User: One aspartate stands out on this target, the lipoprotein YteS from Bacillales: it is an acidic residue among leucine, methionine, alanine and phenylalanine. A 64-residue minibinder is modelled against that patch. Here are the two starting chains.
Target: MRNYRLFLLLAFVWITASGCSQEDDKVNILFFSELSADAERDIRSVIPEEAETVQLAFYPFHHEKLMVELAGKTGDLFLVPQEEVANLIDPVAFTKLTDVAADDSSVDAFKREDPDTGNVHVYAIPISAGTEKPLAAFIPNYSEDKEKALAILKALAN
Starting binder: SIFREVFRRLFRKYKLDNPNLRFVFRRLFRIYEKRAEGLGSEEQREVVRRFRELMEFVYRRYKR

Predicted starting complex, target first:
Amino acid sequence: MRNYRLFLLLAFVWITASGCSQEDDKVNILFFSELSADAERDIRSVIPEEAETVQLAFYPFHHEKLMVELAGKTGDLFLVPQEEVANLIDPVAFTKLTDVAADDSSVDAFKREDPDTGNVHVYAIPISAGTEKPLAAFIPNYSEDKEKALAILKALAN
Amino acid sequence: SIFREVFRRLFRKYKLDNPNLRFVFRRLFRIYEKRAEGLGSEEQREVVRRFRELMEFVYRRYKR
Repeated sequence: MRNYRLFLLLAFVWITASGCSQEDDKVNILFFSELSADAERDIRSVIPEEAETVQLAFYPFHHEKLMVELAGKTGDLFLVPQEEVANLIDPVAFTKLTDVAADDSSVDAFKREDPDTGNVHVYAIPISAGTEKPLAAFIPNYSEDKEKALAILKALAN
Repeated sequence: SIFREVFRRLFRKYKLDNPNLRFVFRRLFRIYEKRAEGLGSEEQREVVRRFRELMEFVYRRYKR
């Protein structure tokens, strides 16, 4: 009872599944907050998730994990506890979000001066996601999918 | 402080001309410097050791 063809087919499926849809068109959204199953489901329902356009990941918040993901350029949109984002903002590393930010005090903590122009911009947006800790969203400047990331950010900020 | 001297040596050693990695390294330095506040000298040396290891890992993996 040797069925090496079935074994080879299973191995082949694993290899081809791994390489078959390796188009990097997906917008990677990284949540650095532990969420209940209900909160994750609510988030998934707000974000239109076509099979090949959006990928969500949910992590507990750890400074090192966040920094490693930023170094690896793995995320297009990051959701991080607000108190942590205010300490991370960098006008060079973060995308300017002034045009989509609320024009009120809710974004004051996320405003910074652009050192090149002297102009003040918003670099993160508070998100009400039903989480125990309030989150803020930012888009790293290295993202090559900023328009899609921005659309998703708007959907989460609603 | 001893953390600033370690950071300057590592930052100079790696010659970071990548703005994203410079941002990451400066934030890691601040995180670890804060963790070392108020610790005894042996505990601080352990924090420095872990900081150095993480910077080397990040550099080697993402230096491009």
Which residue is it, and what surrounds it?

Advisor: It is target Asp90, in a loop beside Ala93 and Phe94. Nearby, a target helix offers Met67, Val68, Leu70 and Ala71, with Glu64 and His63 further along, and Leu88 lies on another helix. The binder meets this surface mostly with its helix 2, while helix 3 adds contacts. Everything here is computed, not measured: a structure prediction model's score for the interface, rather than any lab assay, settles whether a mutant counts as better or worse. Each mutant is built on the running best, which is the starting binder for now.

User: Take L21W + L54W. Leu21 is on the binder's helix 2, Leu54 on its helix 3. What does a tryptophan at each do?

Advisor: Predicted affinity is lower, so the starting binder remains the running best. Leu21 packs on target Ala71, and Trp21 still does. Leu54 packs on target Glu64, and Trp54 adds Val68. No contact is lost at either position, so the contacts don't explain the drop. Crowding by the larger side chains is one possibility.

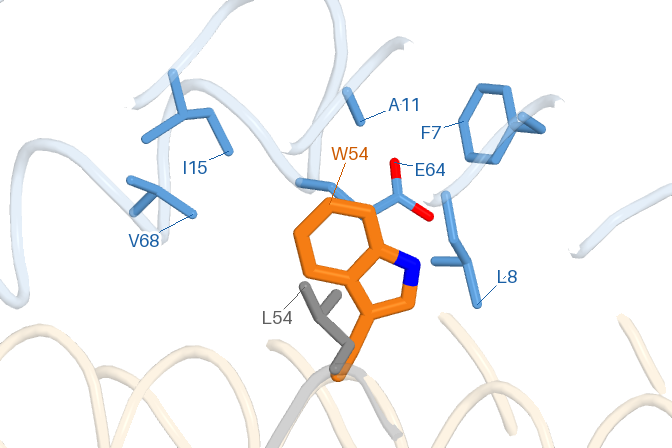
Close-up of L54W, with the old side chain in gray, the new one in orange and target residues including Glu64 and Val68 in blue. Here and below, any dashes link polar atoms that lie close in one sampled model; the description keeps to bonds found in a majority of the models.

User: What about F23W + I31A, both on helix 2? That is a bigger aromatic at one position and a much smaller side chain at the other.

Advisor: This mutant ranks far lower and is dropped. Phe23 packs on target Leu70, Asp90, Ala93 and Phe94, and Ile31 packs on target His63. With both edits, the model no longer settles on a placement it trusts, so there are no new contacts to compare. Tryptophan may be too large for the space phenylalanine fills, and alanine offers little to His63, but the pair can't be separated.

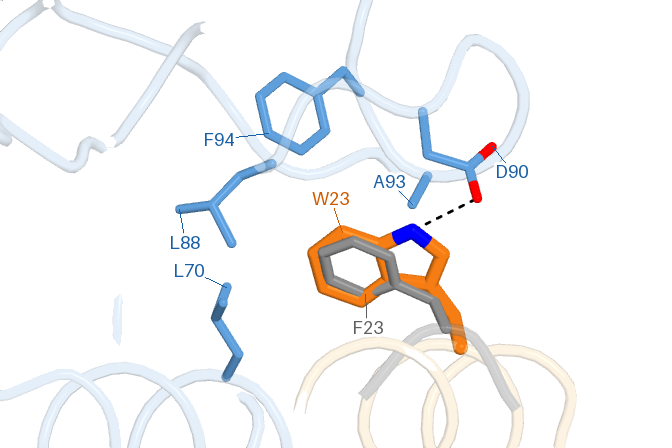
Close-up of F23W, with target Leu70, Leu88, Asp90, Ala93 and Phe94.

User: And F23M + R27K? Methionine is still greasy, and lysine still carries a positive charge.

Advisor: Computed binding goes down sharply, and the running best is unchanged. Met23 keeps target Asp90 and Ala93 but loses Leu70 and Phe94. Arg27 begins with packing on target Met67 and Leu88, hydrogen bonds to the backbone of Leu88 and Ile89, and a salt bridge to Asp90. Lys27 keeps the packing and the Ile89 bond only. Binder Asn20 also loses its packing on target Lys73. A likely reason is that methionine lacks the flat aromatic face of phenylalanine, though the lysine may share the blame.

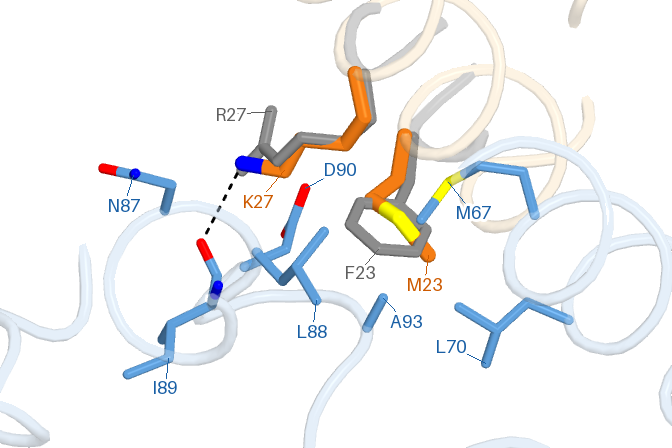
Close-up of F23M and R27K, with target residues including Met67, Leu70, Leu88, Asp90 and Ala93.

User: Suppose Phe23 stays, and the mutant is L21V + R27K.

Advisor: It ranks lower, though not by the wide margin of the last one, and isn't carried forward. Val21 has no steady contact with the target, where Leu21 had Ala71. Lys27 packs only on target Leu88 and bonds to the backbone of Asn87, so Met67 and the Asp90 salt bridge are gone. Binder Phe57 gains target Val68. Valine is shorter than leucine, which may be why it misses Ala71.

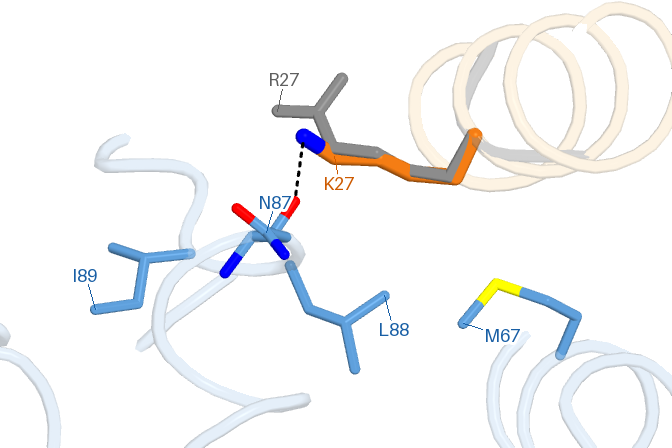
Close-up of R27K, with target Met67, Asn87, Leu88 and Ile89.

User: Now L21F + Y32L, again on helix 2. Tyr32 sits near the target's Glu64, doesn't it?

Advisor: Yes, and predicted affinity is much lower with these edits, so they are set aside. Tyr32 both packs on target Glu64 and hydrogen-bonds to it, while Leu21 touches Ala71. The mutant has no reliable modelled pose. A leucine side chain cannot hydrogen-bond to Glu64, which probably hurts, but the phenylalanine at 21 could matter as much.

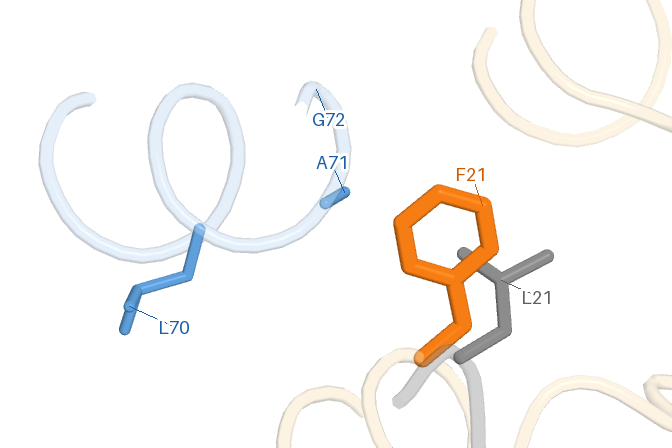
Close-up of L21F, with target Leu70, Ala71 and Gly72.

User: Try L28F + Y62H: a larger greasy side chain on helix 2, and a smaller ring on helix 3.

Advisor: Computed binding holds level, so the running best stays as it is. Leu28 touches only target Met67, whereas Phe28 reaches His63, Leu66, Met67, Leu70 and Leu88. His62 keeps Tyr62's contacts with target Ala71 and Gly72. Elsewhere, binder Phe25 and Leu54 gain Met67 and Arg35 gains a hydrogen bond to His63, but Arg27 loses its bond to the backbone of Leu88. The larger ring plausibly explains the wider reach, yet more contact brings no better rank.

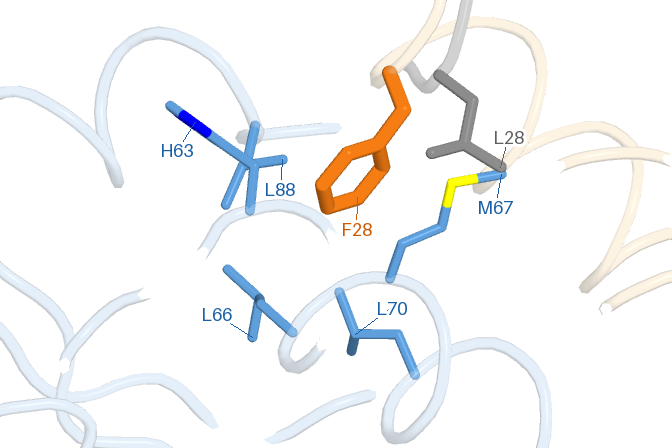
Close-up of L28F, with target His63, Leu66, Met67, Leu70 and Leu88.

User: How does R30L + L54N fare? Arg30 is on helix 2, and position 54 is back to being changed from leucine.

Advisor: It ranks far lower and is discarded. Arg30 only grazes target Asn87, and Leu54 packs on target Glu64. After the edits the model gives no dependable pose. One edit removes a charge and the other puts a polar side chain where a greasy one packed. Either could be responsible.

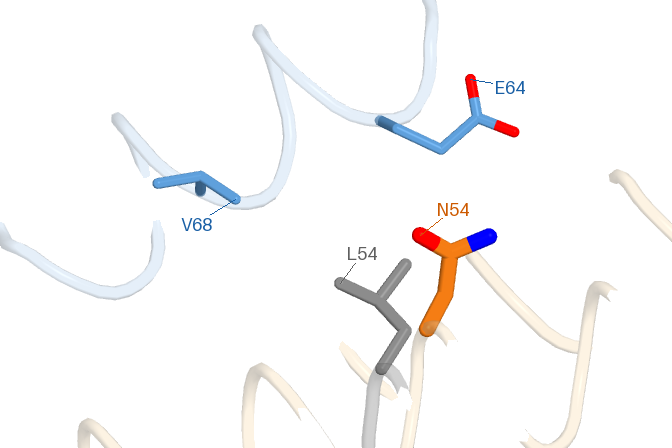
Close-up of L54N, with target Glu64 and Val68.

User: Next, N18D + V58A. Position 18 is in the loop before helix 2, and position 58 is on helix 3.

Advisor: Predicted affinity is higher, and this mutant becomes the running best, with Asp18 and Ala58 carried forward. Asn18 has no steady contact, but Asp18 forms a salt bridge with target Lys73, as opposite charges allow. Ala58 keeps only a slight touch on target Ala71, without Val58's graze of Val68. Binder Phe57 and Arg61 now pack on Val68, and Arg61 pairs with target Glu69. There are losses too: Asn20 leaves Lys73, Leu21 leaves Ala71 and Phe23 leaves Leu70. The new salt bridge is a reasonable explanation, but the edits weren't tested apart.

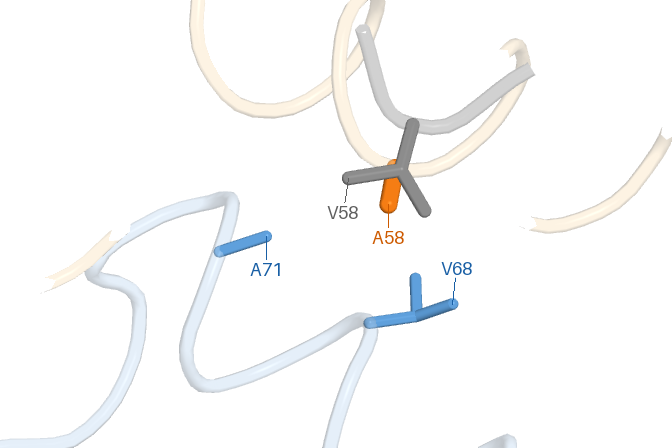
Close-up of V58A, with target Val68 and Ala71.

User: On that new background, consider F23Q + Y32R + R35Y, all on helix 2.

Advisor: Computed binding falls a long way, and the running best stays put. Phe23 packs on target Leu88, Asp90, Ala93 and Phe94; Tyr32 packs on and hydrogen-bonds to target Glu64; Arg35 forms a salt bridge with that same glutamate. The mutant has no pose worth reading. Glutamine is polar where phenylalanine met mostly greasy side chains, a probable handicap, but three edits at once leave the cause open.

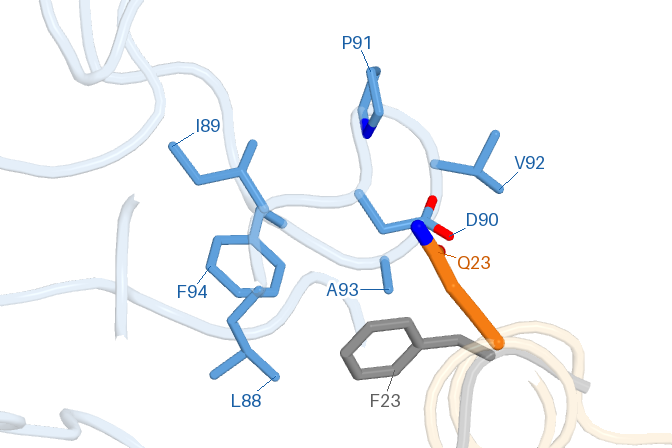
Close-up of F23Q, with target residues including Leu88, Asp90, Ala93 and Phe94.

User: Then F23L + R35L, which keeps position 23 greasy?

Advisor: It ranks lower, and neither edit is kept. Leu23 holds on to target Asp90 but loses Leu88, Ala93 and Phe94. Leu35 has no steady contact, since an uncharged side chain cannot form the salt bridge to target Glu64. The whole pose shifts, bringing binder Glu43 onto target Tyr4 and binder Phe57 onto target Ile15.

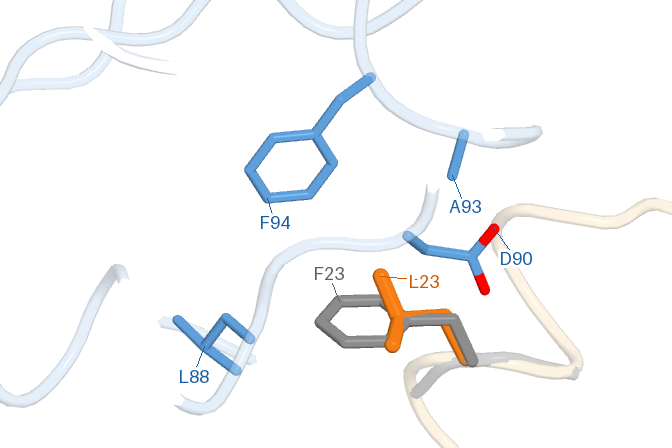
Close-up of F23L, with target Leu88, Asp90, Ala93 and Phe94.

User: What of F23N + R26K? Arg26 is the neighbour of Arg27 on helix 2.

Advisor: Predicted affinity drops heavily, so the running best survives. Arg26 has no steady target contact at this stage, while Phe23 has its four: Leu88, Asp90, Ala93 and Phe94. With the edits, the modelled placement can't be trusted. Asparagine is small and polar, a poor stand-in for phenylalanine on that surface, so it is the likelier problem, though not a proven one.

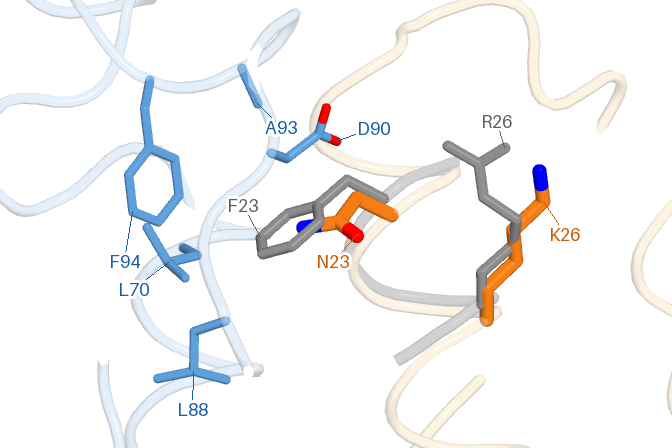
Close-up of F23N and R26K, with target Leu70, Leu88, Asp90, Ala93 and Phe94.

User: And R35Y + Y62L, one edit on each of the two helices?

Advisor: This one ranks far lower and goes no further. Arg35 pairs with target Glu64, and Tyr62 packs on target Lys73 in the running best. No confident placement emerges for the mutant. Tyrosine lacks arginine's positive charge, so the salt bridge to Glu64 cannot form, but the leucine at 62 may also contribute.

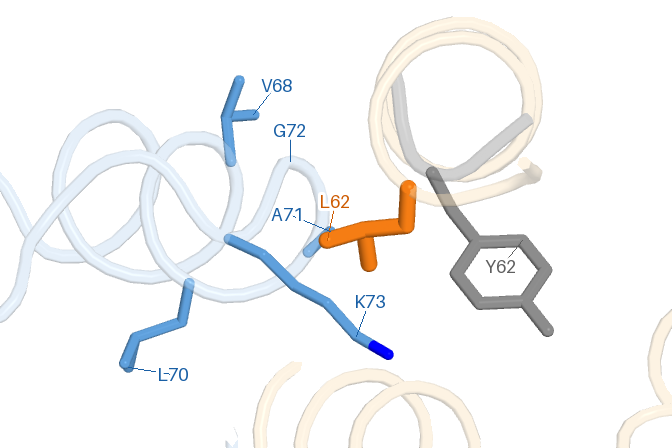
Close-up of Y62L, with target residues including Val68, Ala71, Gly72 and Lys73.

User: Consider D18E + R27Q + L28A. The acid at 18 is only lengthened.

Advisor: Computed binding goes down, and all three edits are left behind. Glu18 keeps the salt bridge with target Lys73. Gln27 still packs on target Met67 and Leu88 but loses Arg27's hydrogen bond to the backbone of Asn87. Ala28 hardly reaches Met67, which Leu28 packs against. Phe23 regains target Leu70. Alanine's small size may account for part of the loss, but the edits can't be ranked against one another.

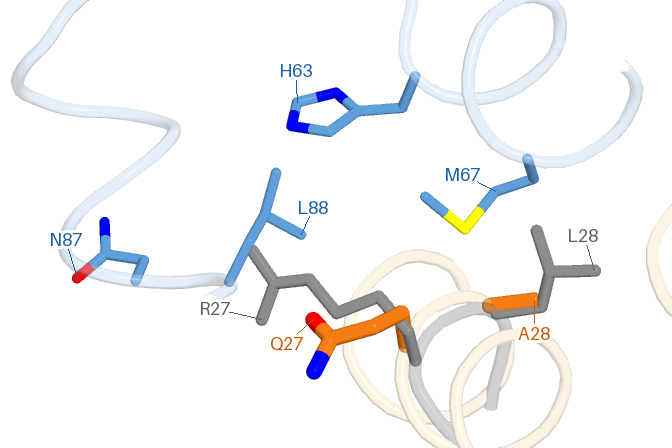
Close-up of R27Q and L28A, with target His63, Met67, Asn87 and Leu88.

User: Now N20M + R27I. Both swap a polar side chain on helix 2 for a greasy one.

Advisor: Predicted affinity rises, and this is the new running best, carrying Met20 and Ile27 forward. Asn20 packs on target Tyr142 and hydrogen-bonds to the backbone of Leu70. Met20 gives up that bond and packs on Leu70, Ala93, Pro140 and Tyr142. Ile27 keeps target Met67 and Leu88 but loses the bond to the backbone of Asn87, which binder Arg30 takes over. Phe23 adds Met67. Greasy side chains suit these largely greasy neighbours, a fair inference for the pair together.

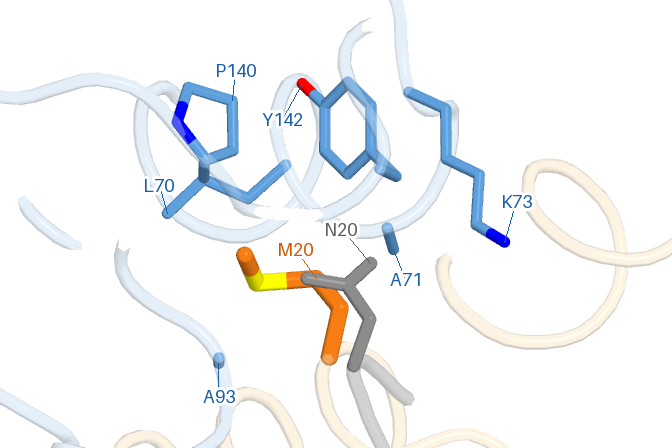
Close-up of N20M, with target residues including Leu70, Ala93, Pro140 and Tyr142.

User: Would M20F + Y32H go further in that direction?

Advisor: No, it ranks lower, and Met20 and Tyr32 stay. Phe20 touches the same four target residues as Met20, and His32 still packs on and hydrogen-bonds to target Glu64. The changes lie elsewhere: Asp18 loses its salt bridge with target Lys73, Phe23 loses Leu88 and Val24 loses Leu70, while Arg50 gains Glu64 and Arg61 gains Gly72. Those losses may matter, but the edited positions themselves don't explain the result.

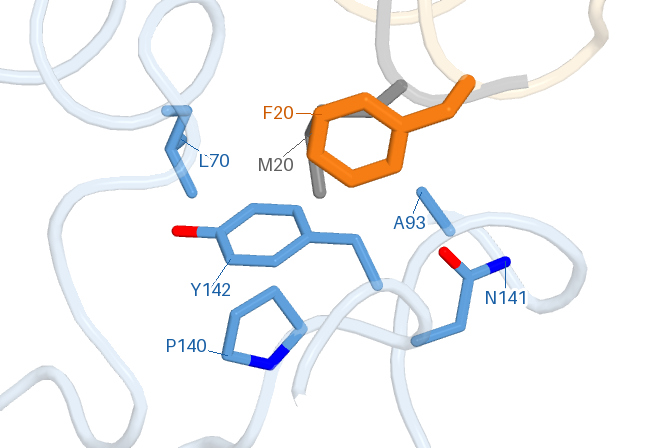
Close-up of M20F, with target residues including Leu70, Ala93, Pro140 and Tyr142.

User: Try F23Y + I31V + R61F. Position 61 is on helix 3, and the other two are on helix 2.

Advisor: Computed binding goes up, and all three edits join the running best. Tyr23 keeps every Phe23 contact, namely target Met67, Leu88, Asp90, Ala93 and Phe94, and adds a hydrogen bond to the backbone of Leu88. Val31 still packs on target His63. Phe61 gives up Arg61's salt bridge with target Glu69, keeps Val68 and adds Gly72 and Thr74. Arg64 gains a bond to the backbone of Gly72. Tyrosine keeps the aromatic ring and adds a hydroxyl, which may help, though credit belongs to the set.

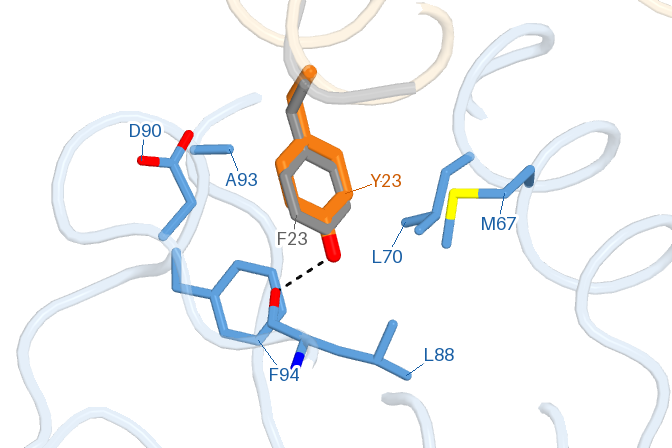
Close-up of F23Y, with target residues including Met67, Leu88, Asp90, Ala93 and Phe94.

User: What happens with L16V + R30K? Leu16 is in the loop before helix 2.

Advisor: The rank is essentially unchanged, so the running best stays. Neither Leu16 nor Val16 has a steady target contact. Lys30 loses Arg30's hydrogen bond to the backbone of target Asn87, yet the prediction hardly moves. That bond seems dispensable here, unless the valine offsets its loss.

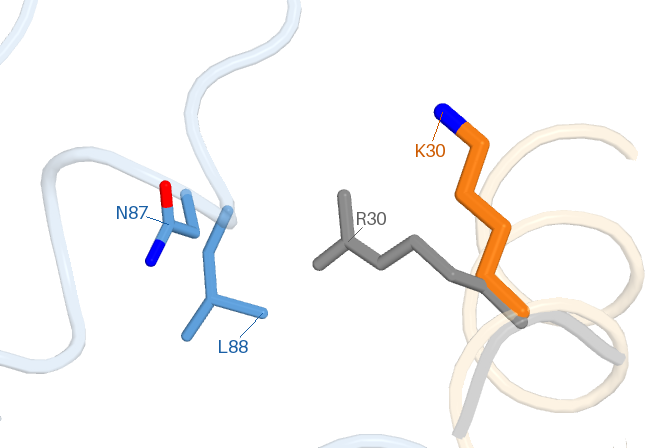
Close-up of R30K, with target Asn87 and Leu88.

User: And D17R + R30K, with the same lysine but a reversed charge in the loop?

Advisor: Predicted affinity is far lower, and the mutant is rejected. Position 17 has no steady target contact before or after, and Lys30 again loses the Asn87 bond. This time the pose shifts: Phe61 loses target Val68, and Arg64 loses the backbone of Gly72. Because R30K was tolerated alongside L16V, suspicion falls on D17R. The contacts don't show how it acts.

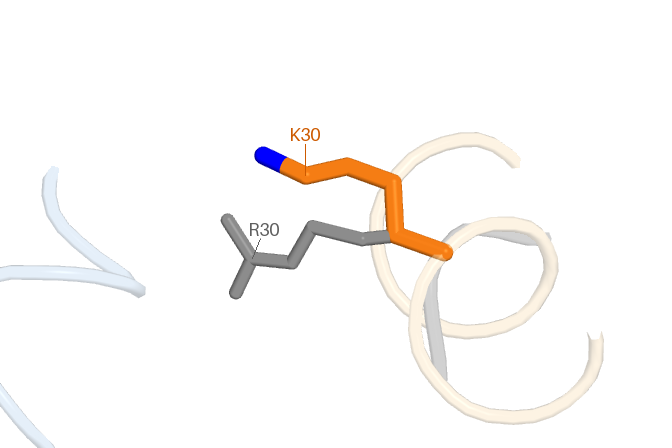
Close-up of R30K, with no target residue near enough to be drawn.

User: How about L10G + R45E, on helices 1 and 3?

Advisor: It ranks about level, and the running best is kept. None of these side chains, old or new, has a steady contact with the target, which fits the flat result. Whether the binder would still fold as well with a glycine in helix 1 is a separate question that this ranking doesn't settle.

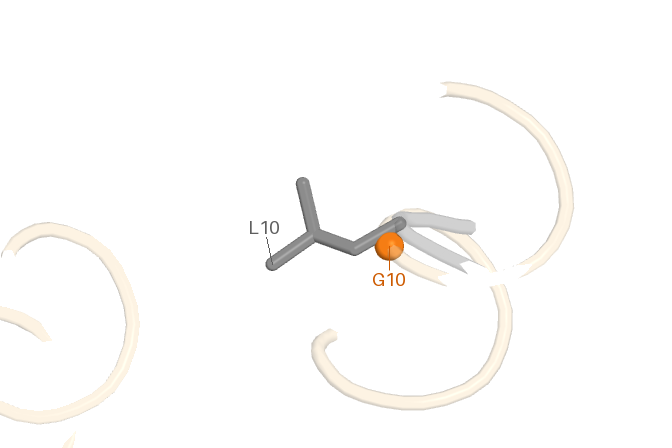
Close-up of L10G, with no target residue near enough to be drawn.

User: So which design comes out on top, and how does it hold the target?

Advisor: The best overall is the mutant that brought in F23Y + I31V + R61F, on top of N18D + V58A and N20M + R27I. Its predicted affinity is far higher than the starting binder's, and its modelled interface is confident.
Final binder: SIFREVFRRLFRKYKLDDPMLRYVFRILFRVYEKRAEGLGSEEQREVVRRFRELMEFAYRFYKR
Tyr23 sits at the centre, on target Met67, Leu88, Asp90, Ala93 and Phe94. Arg26 now forms the salt bridge with Asp90 that Arg27 made at the start. Asp18 pairs with target Lys73, while Tyr32 and Arg35 hold Glu64.

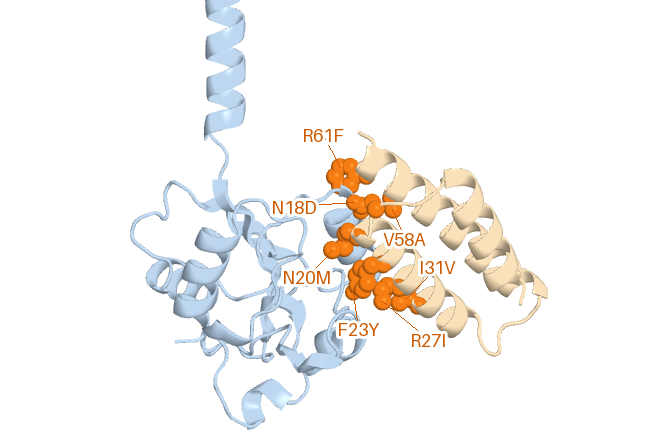
The whole final complex, with the target in pale blue, the binder in pale orange and the side chains that differ from the start as orange spheres.

User: What, then, does this target want from a binder?

Advisor: The predictions favor an aromatic side chain at 23, where phenylalanine and tyrosine serve well. Mutants with tryptophan, methionine, leucine, glutamine or asparagine there all rank lower, though each carried other edits. Around it, they favor greasy side chains: methionine at 20, isoleucine at 27, valine at 31 and phenylalanine at 61, each credited only as part of a group. Leucine is the safer choice at 21 and 54, since every replacement tried came in a weaker mutant. At 28, phenylalanine is tolerated, while alanine appears in a loss.

Charge and polarity matter at the edges. An acid at 18 can pair with target Lys73, and Tyr32 and Arg35 are best left to meet Glu64, as no mutant that changed either ranked higher. Avoid small or polar side chains at 23, and be wary of arginine at 17. Finally, don't simply count contacts: L28F + Y62H gained several without ranking higher. Whether any of these designs really binds remains unknown until it is measured.